The target is a UbiX family flavin prenyltransferase from Actinomycetes.

Target sequence: MSGAVTSGSYPSDAVIILPCAAGVLGRIAHGQTESLIERAADVMLKQRRQLVLCLREAPLNLIHLRNMVAVTEAGATVYPMIPTYYNVPETLAQLRDEFVERVLQFLGLPSTDRYQWDGSETTARRERTGER

Starting minibinder sequence: MSKRKIKIFFEGKSEEELLKSPGLRFFLDPTSNIELKLKDKNDYFDFNGRKIRIRYKFLKDSKDNKYILIFTIYLED

Folding the sequences together gives this model.
Amino acid sequence: MSGAVTSGSYPSDAVIILPCAAGVLGRIAHGQTESLIERAADVMLKQRRQLVLCLREAPLNLIHLRNMVAVTEAGATVYPMIPTYYNVPETLAQLRDEFVERVLQFLGLPSTDRYQWDGSETTARRERTGER
Amino acid sequence: MSKRKIKIFFEGKSEEELLKSPGLRFFLDPTSNIELKLKDKNDYFDFNGRKIRIRYKFLKDSKDNKYILIFTIYLED
């Protein structure tokens, strides 16, 4: 029964693959559904629902780039796992947690106050914490 | 009132690796406002006027011996 994710009772509004390996990207781009993750992605594409692929791959070759174009044309979002330094992270764990929070914010999910962004890269967190 | 159902798929070589993943720590860190719940629990948090309910499930993919952690997040109102 490979349809647990694809059941008709209540389909997901969005699916996020985190991390998304380059091989998974390629299989999704070519409609291959061998794994549960690839099948979940395929269902979201055919239902025209939100699919986010958090790609973890560097460096990228032309085949990777072409696959990114293909899934984007099919309606997915490629969200590369590229760290940022907006909050001046002190540890690798903090850096990774900030990435997850950004993906949650991209999806419209609640996040902690320390990771909320208003368009100001370097001062937004300080202005909120100094608000008295 | 709109409802959204979001699934996040984490993949790893073992359940231990998945439990140590950075993304999962966000949901398991007791200092966060969100705590990972078992799938048979209907707990939610009210955050910025939104209700959040989270279930999770571990699976082992028989095709490649990889473990998959699936977060199902229900966002209400």

All structures and binding effects described here are computed predictions, not measurements.

The first trial, p.Ile6Val, shortens a side chain in the binder's first strand that rests on target Ala14 and Leu109. Predicted binding is essentially unchanged, and the starting sequence remains the working design. In a shifted pose, valine keeps target Ala14 and exchanges Leu109 for Ile16, so either branched residue seems to fit.

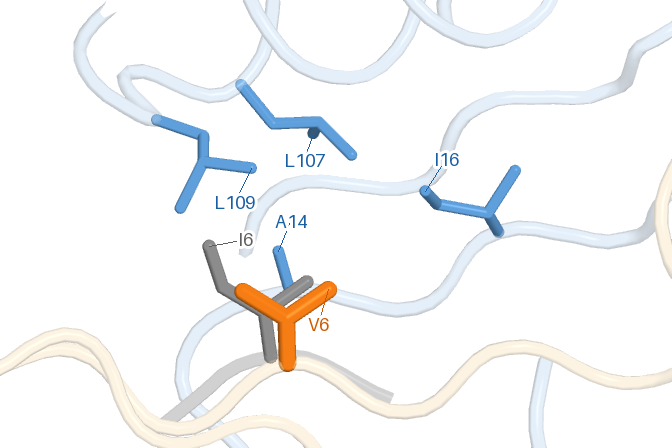
The p.Ile6Val site with target Ala14, Ile16, Leu107 and Leu109; close-ups show the old side chain in gray, the new one in orange and target residues in blue. Dashes in these pictures mark polar contacts in a single prediction; only those that persist from model to model count as bonds in the text.

Next, p.Leu59Ile alters a third-strand binder residue that only grazes target Leu36. The predicted effect is neutral, and leucine stays. Isoleucine sits more firmly against target Leu36 as the pose moves, but this contact apparently adds little.

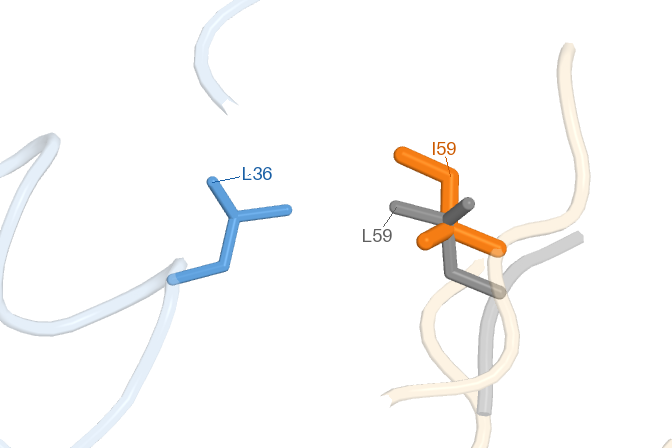
The p.Leu59Ile change beside target Leu36.

Binder Lys3, a loop residue in faint contact with target Asp13, is replaced in p.Lys3Leu. The variant is predicted to bind about as well and is not kept. The pose adjusts and leucine reaches target Asp13 and Leu107, with no evident benefit.

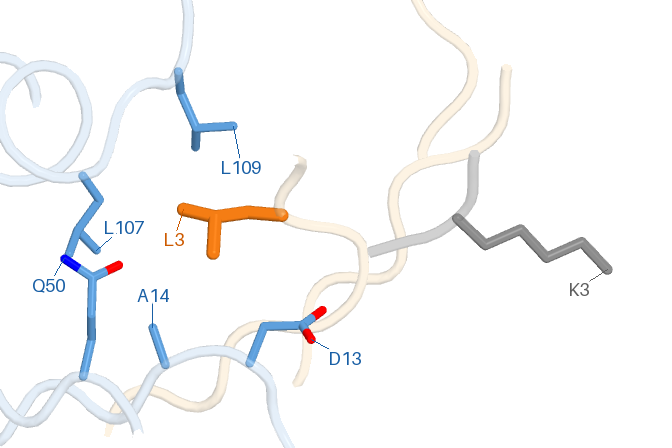
The p.Lys3Leu site with target Asp13 and Leu107, the old binder overlaid on the new pose.

The change p.Asn48Asp puts a negative charge on a binder loop residue with no stable target contact. No gain or loss is predicted, so asparagine remains. Aspartate also finds no lasting partner, which may explain the tolerance, although the pose shifts and binder Phe27 leaves target Leu104.

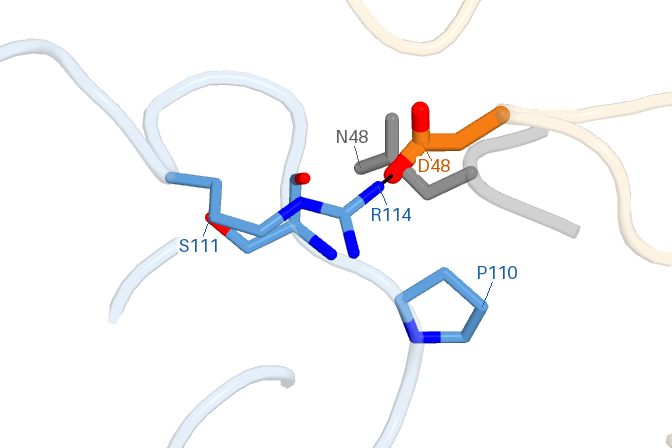
The p.Asn48Asp site with target Pro110, Ser111 and Arg114, the old binder overlaid on the new pose.

In the binder's second strand, p.Phe47Ile removes a ring that lies against target Pro110. Predicted binding holds level, and the working design stands. Isoleucine makes no persistent contact, but binder Arg50 settles against target Pro110 in the altered pose and may compensate.

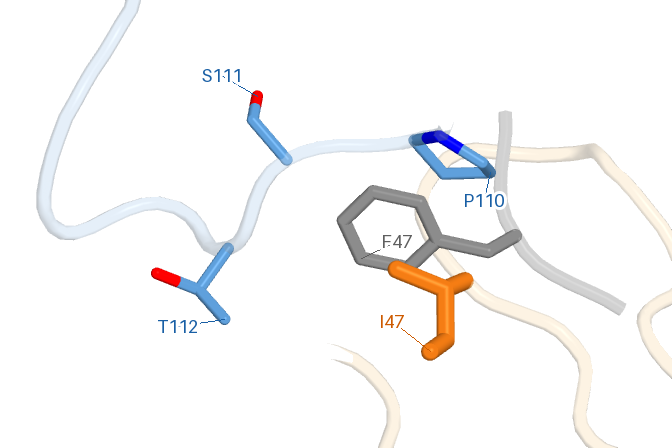
The p.Phe47Ile change near target Pro110, Ser111 and Thr112.

The trial of p.Phe9Leu concerns a first-strand binder residue that contacts target Val15, Leu36, Ile37 and Ala40, while its backbone hydrogen-bonds to that of target Ile16 and Leu18. The prediction is about the same, and phenylalanine is retained. The pose shifts and leucine gives up target Leu36 and Ala40. Its remaining nonpolar contacts and intact backbone pairing appear sufficient.

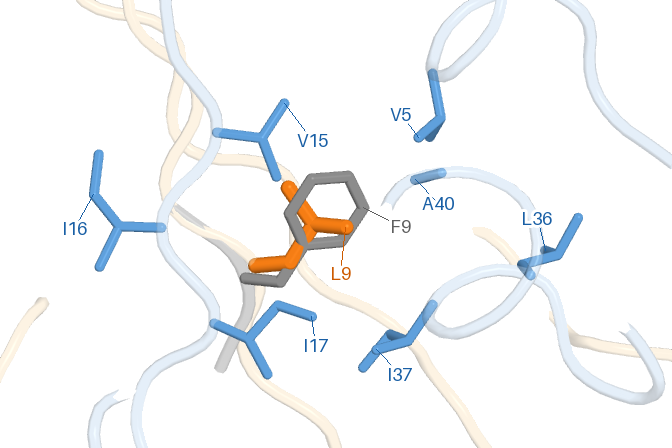
The p.Phe9Leu site with target Val15, Leu36, Ile37 and Ala40.

With p.Pro30Lys, the trial falls on the binder's second helix, where proline has no regular contact with the target. The result is a predicted gain, and this variant becomes the working design. Lysine has no steady partner either. The pose moves, bringing binder Arg4 against target Asp13 and binder Ile6 against target Ile16, while other contacts lapse, including binder Phe10 with target Leu18. The contacts offer no clear explanation. Removing proline may relax the helix, or the positive charge may suit the nearby acidic target residues Asp97 and Glu101.

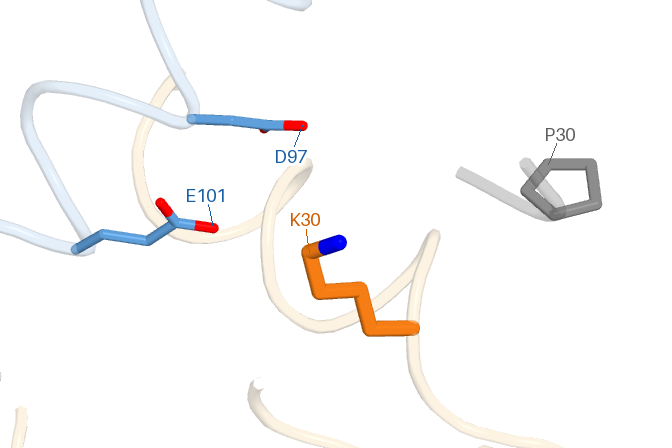
The p.Pro30Lys site with target Asp97 and Glu101, the old binder overlaid on the new pose.

On this background, p.Lys3Thr revisits the binder loop residue that brushes target Asp13. It makes no appreciable predicted difference and is set aside. Threonine touches the target just as lightly, and together with the leucine result this suggests a permissive position.

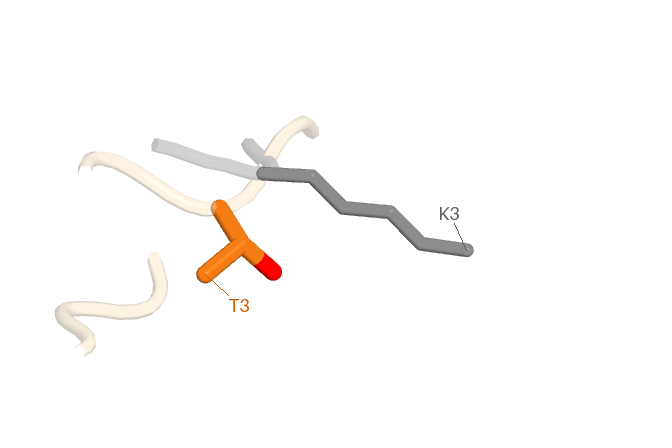
The p.Lys3Thr site, with no target residue close enough to draw.

The change p.Phe9Tyr adds a hydroxyl to the binder ring lying among target Val15, Leu36, Ile37 and Ala40. Binding is predicted to be comparable, so the working design is unaltered. Tyrosine trades target Leu36 for Ile17 and preserves the backbone hydrogen bonds. This patch seems to accept several bulky, largely nonpolar side chains.

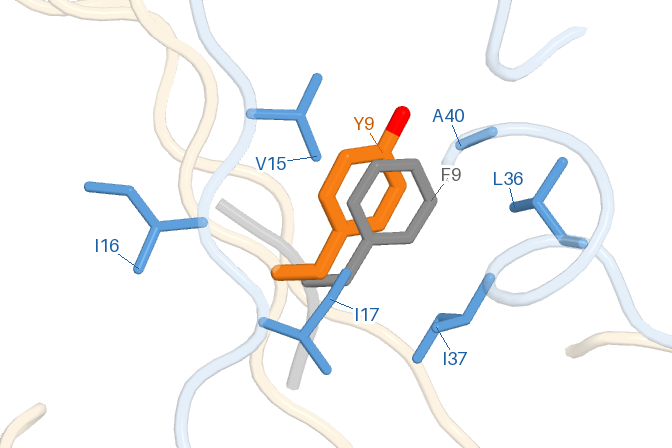
The p.Phe9Tyr change among target Val15, Ile17, Leu36, Ile37 and Ala40.

A charge reversal, p.Lys7Glu, affects a first-strand binder residue that leans on target Ser12 and pairs through its backbone with target Ala14 and Ile16. The predicted outcome is a tie, and lysine stays. Glutamate keeps these contacts and adds a hydrogen bond to target Ser12, which may be worth little where water competes for it.

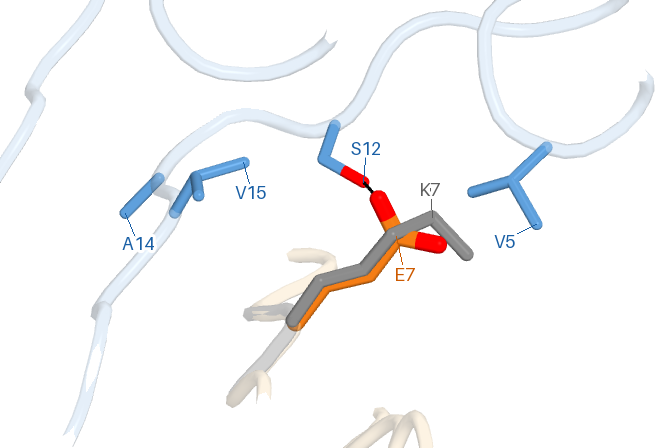
The p.Lys7Glu site with target Ser12, Ala14 and Val15.

Binder Asp29, in the second helix, forms a salt bridge with target Arg96 and is replaced in p.Asp29Trp. This variant is predicted to bind worse and is dropped. Tryptophan lies against the arginine but cannot balance its charge. The pose also changes, with binder Phe26 leaving target Asp97, Glu101 and Leu104 for Met81 and Arg96. Both the broken charge pair and the displaced ring probably contribute.

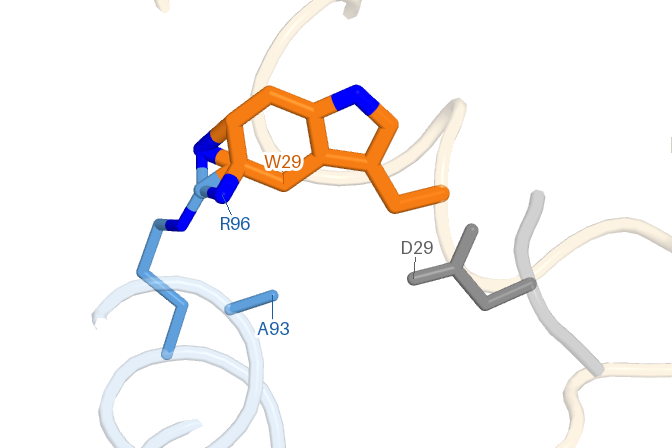
The p.Asp29Trp change beside target Ala93 and Arg96.

The next trial is p.Phe47Lys, at a binder ring that now contacts target Glu101, Leu104, Leu109 and Pro110. A predicted loss follows, and phenylalanine is kept. Lysine holds none of these contacts, and the pose shifts. Isoleucine also lost contact here without penalty, but in an earlier design where the ring packed only on target Pro110. The cost may therefore reflect the ring's larger role now, a charge ill suited to a mostly nonpolar patch, or both.

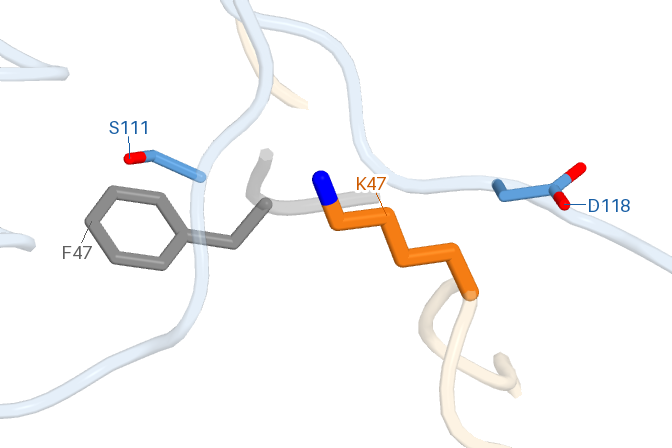
The p.Phe47Lys site with target Ser111 and Asp118, the old binder overlaid on the new pose.

In the binder's second helix, p.Gly23Ile adds a side chain where glycine only skims target Leu18 and Val100. The variant is predicted to bind better and takes over as the working design. Isoleucine rests on target Leu104, while binder Phe10 and Pro22 gain target Pro19 and binder Asn48 gains target Pro110. Binder Lys7 loses its packing on target Ser12, and binder Ile6 leaves target Ile16. The likely benefit is that isoleucine fills a nonpolar gap, and replacing flexible glycine may also steady the helix.

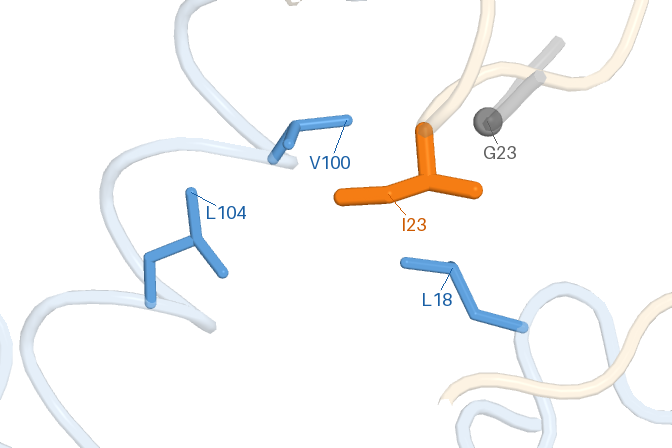
The p.Gly23Ile change with target Leu18, Val100 and Leu104.

The change p.Lys7Glu is then tested on this design, where binder Lys7 engages only through backbone bonds to target Ala14 and Ile16. Predicted binding again stays flat, and the change is not adopted. Glutamate touches and hydrogen-bonds to target Ser12 as before, supporting the inference that backbone pairing matters more here than the side chain.

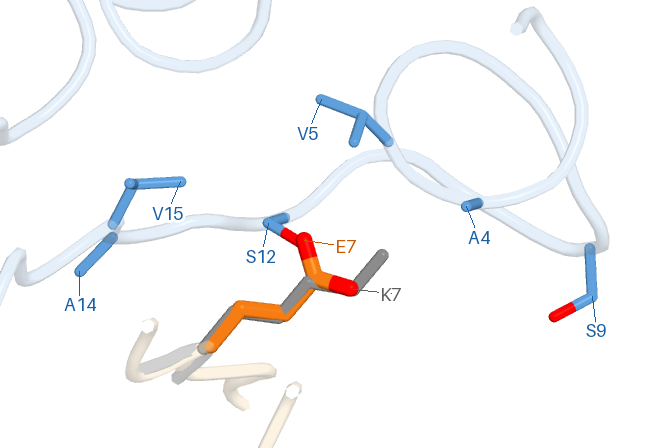
The p.Lys7Glu site with target Ser9, Ser12, Ala14 and Val15.

In p.Phe10Ile, the binder's first strand gives up a ring that sits against target Pro19. The prediction is a loss, leaving the working design in place. Isoleucine scarcely reaches target Leu18. Binder Ile8 loses target Leu18 and binder Pro22 loses target Pro19, although binder Ile23 picks up target Leu18 and Val100. The broad aromatic face probably covers the proline and supports neighboring contacts better than a branched chain.

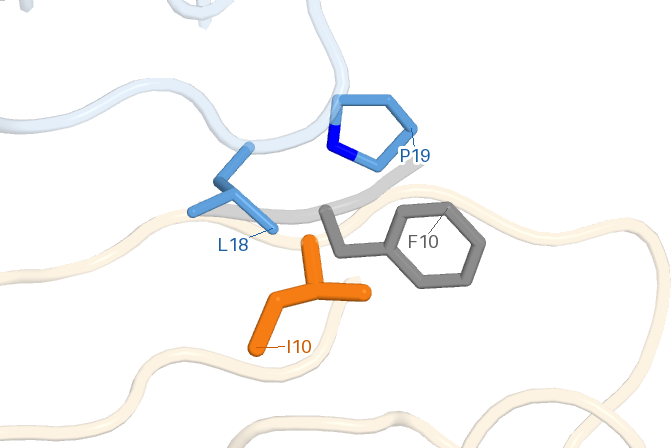
The p.Phe10Ile change beside target Leu18 and Pro19.

The adjacent change, p.Glu11Gln, neutralizes a binder residue in marginal contact with target Val24 and Ile37. The predicted effect is negligible, and glutamate remains. In a shifted pose, glutamine rests on target Ile37 while binder Phe47 leaves target Pro110. The charge itself appears dispensable.

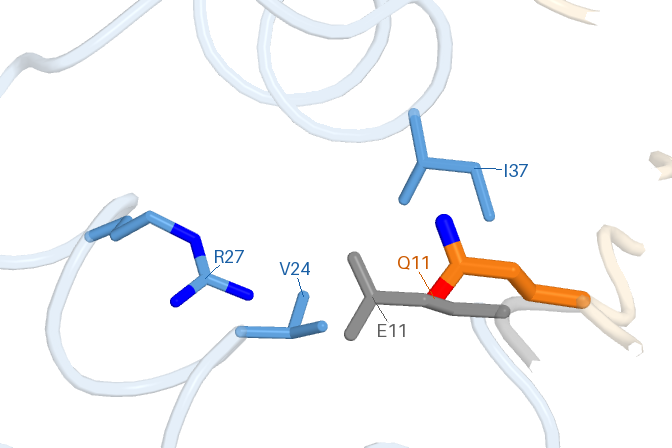
The p.Glu11Gln site with target Val24, Arg27 and Ile37.

The change p.Ile8Ala trims a first-strand binder side chain that lies across target Ile16 and Leu18. The variant is predicted to bind far worse and is discarded. Alanine makes only slight contact with target Ile16. Binder Pro22 and Ile23 now reach target Leu18, but binder Phe47 and Asn48 both lose target Pro110. Shortening the side chain probably opens a cavity in the nonpolar center of the interface and loosens contacts farther away.

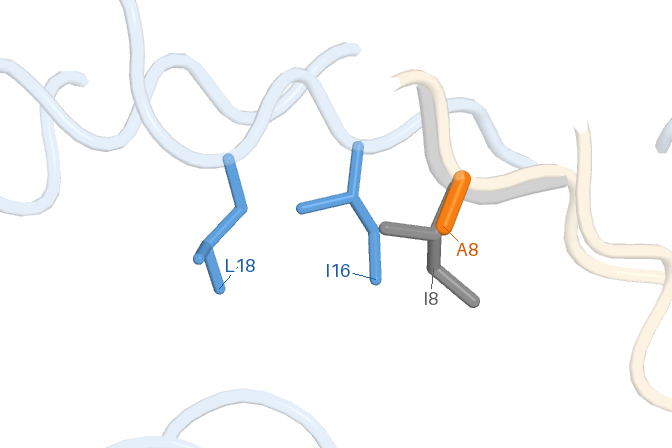
The p.Ile8Ala change with target Ile16 and Leu18.

The best design overall carries p.Pro30Lys and p.Gly23Ile. It shows a large predicted gain over the starting design, and its interface is modelled with confidence.

Final sequence: MSKRKIKIFFEGKSEEELLKSPILRFFLDKTSNIELKLKDKNDYFDFNGRKIRIRYKFLKDSKDNKYILIFTIYLED

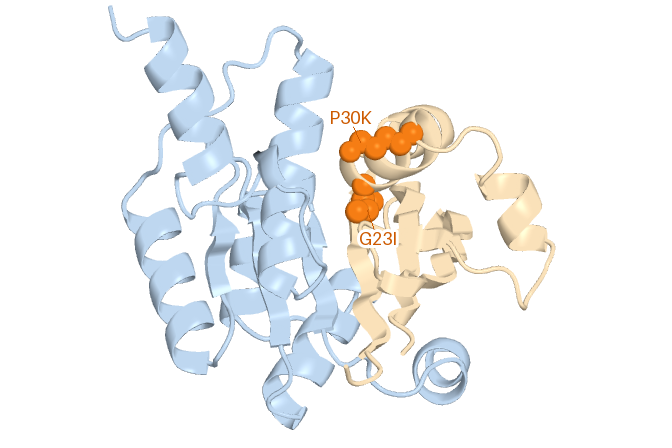
The final complex, with the target in pale blue, the binder in pale orange and side chains that differ from the start as orange spheres.

For this target, the predictions favor a binder strand, here residues 5 to 9, whose backbone pairs with the target between Asp13 and Leu18. On that strand they favor a substantial hydrophobic side chain at position 8 over target Ile16 and Leu18, and an aromatic ring at position 10 against target Pro19. Binder position 9 accepts phenylalanine, leucine or tyrosine against target Val15 and Ile37.

Along the binder helix, they favor isoleucine at 23 against target Leu104, an acidic residue at 29 opposite target Arg96, and lysine over proline at 30. Binder Phe26 and Phe27 also cover target Leu104, though neither is varied. Binder position 47 is best kept nonpolar beside target Leu109 and Pro110.

The changes tried at binder positions 3, 6, 7, 11, 48 and 59 are predicted to matter little, even when they add contacts. The predictions argue against shrinking binder Ile8, removing the ring of Phe10, trading the Asp29 salt bridge for bulk, or placing lysine at 47.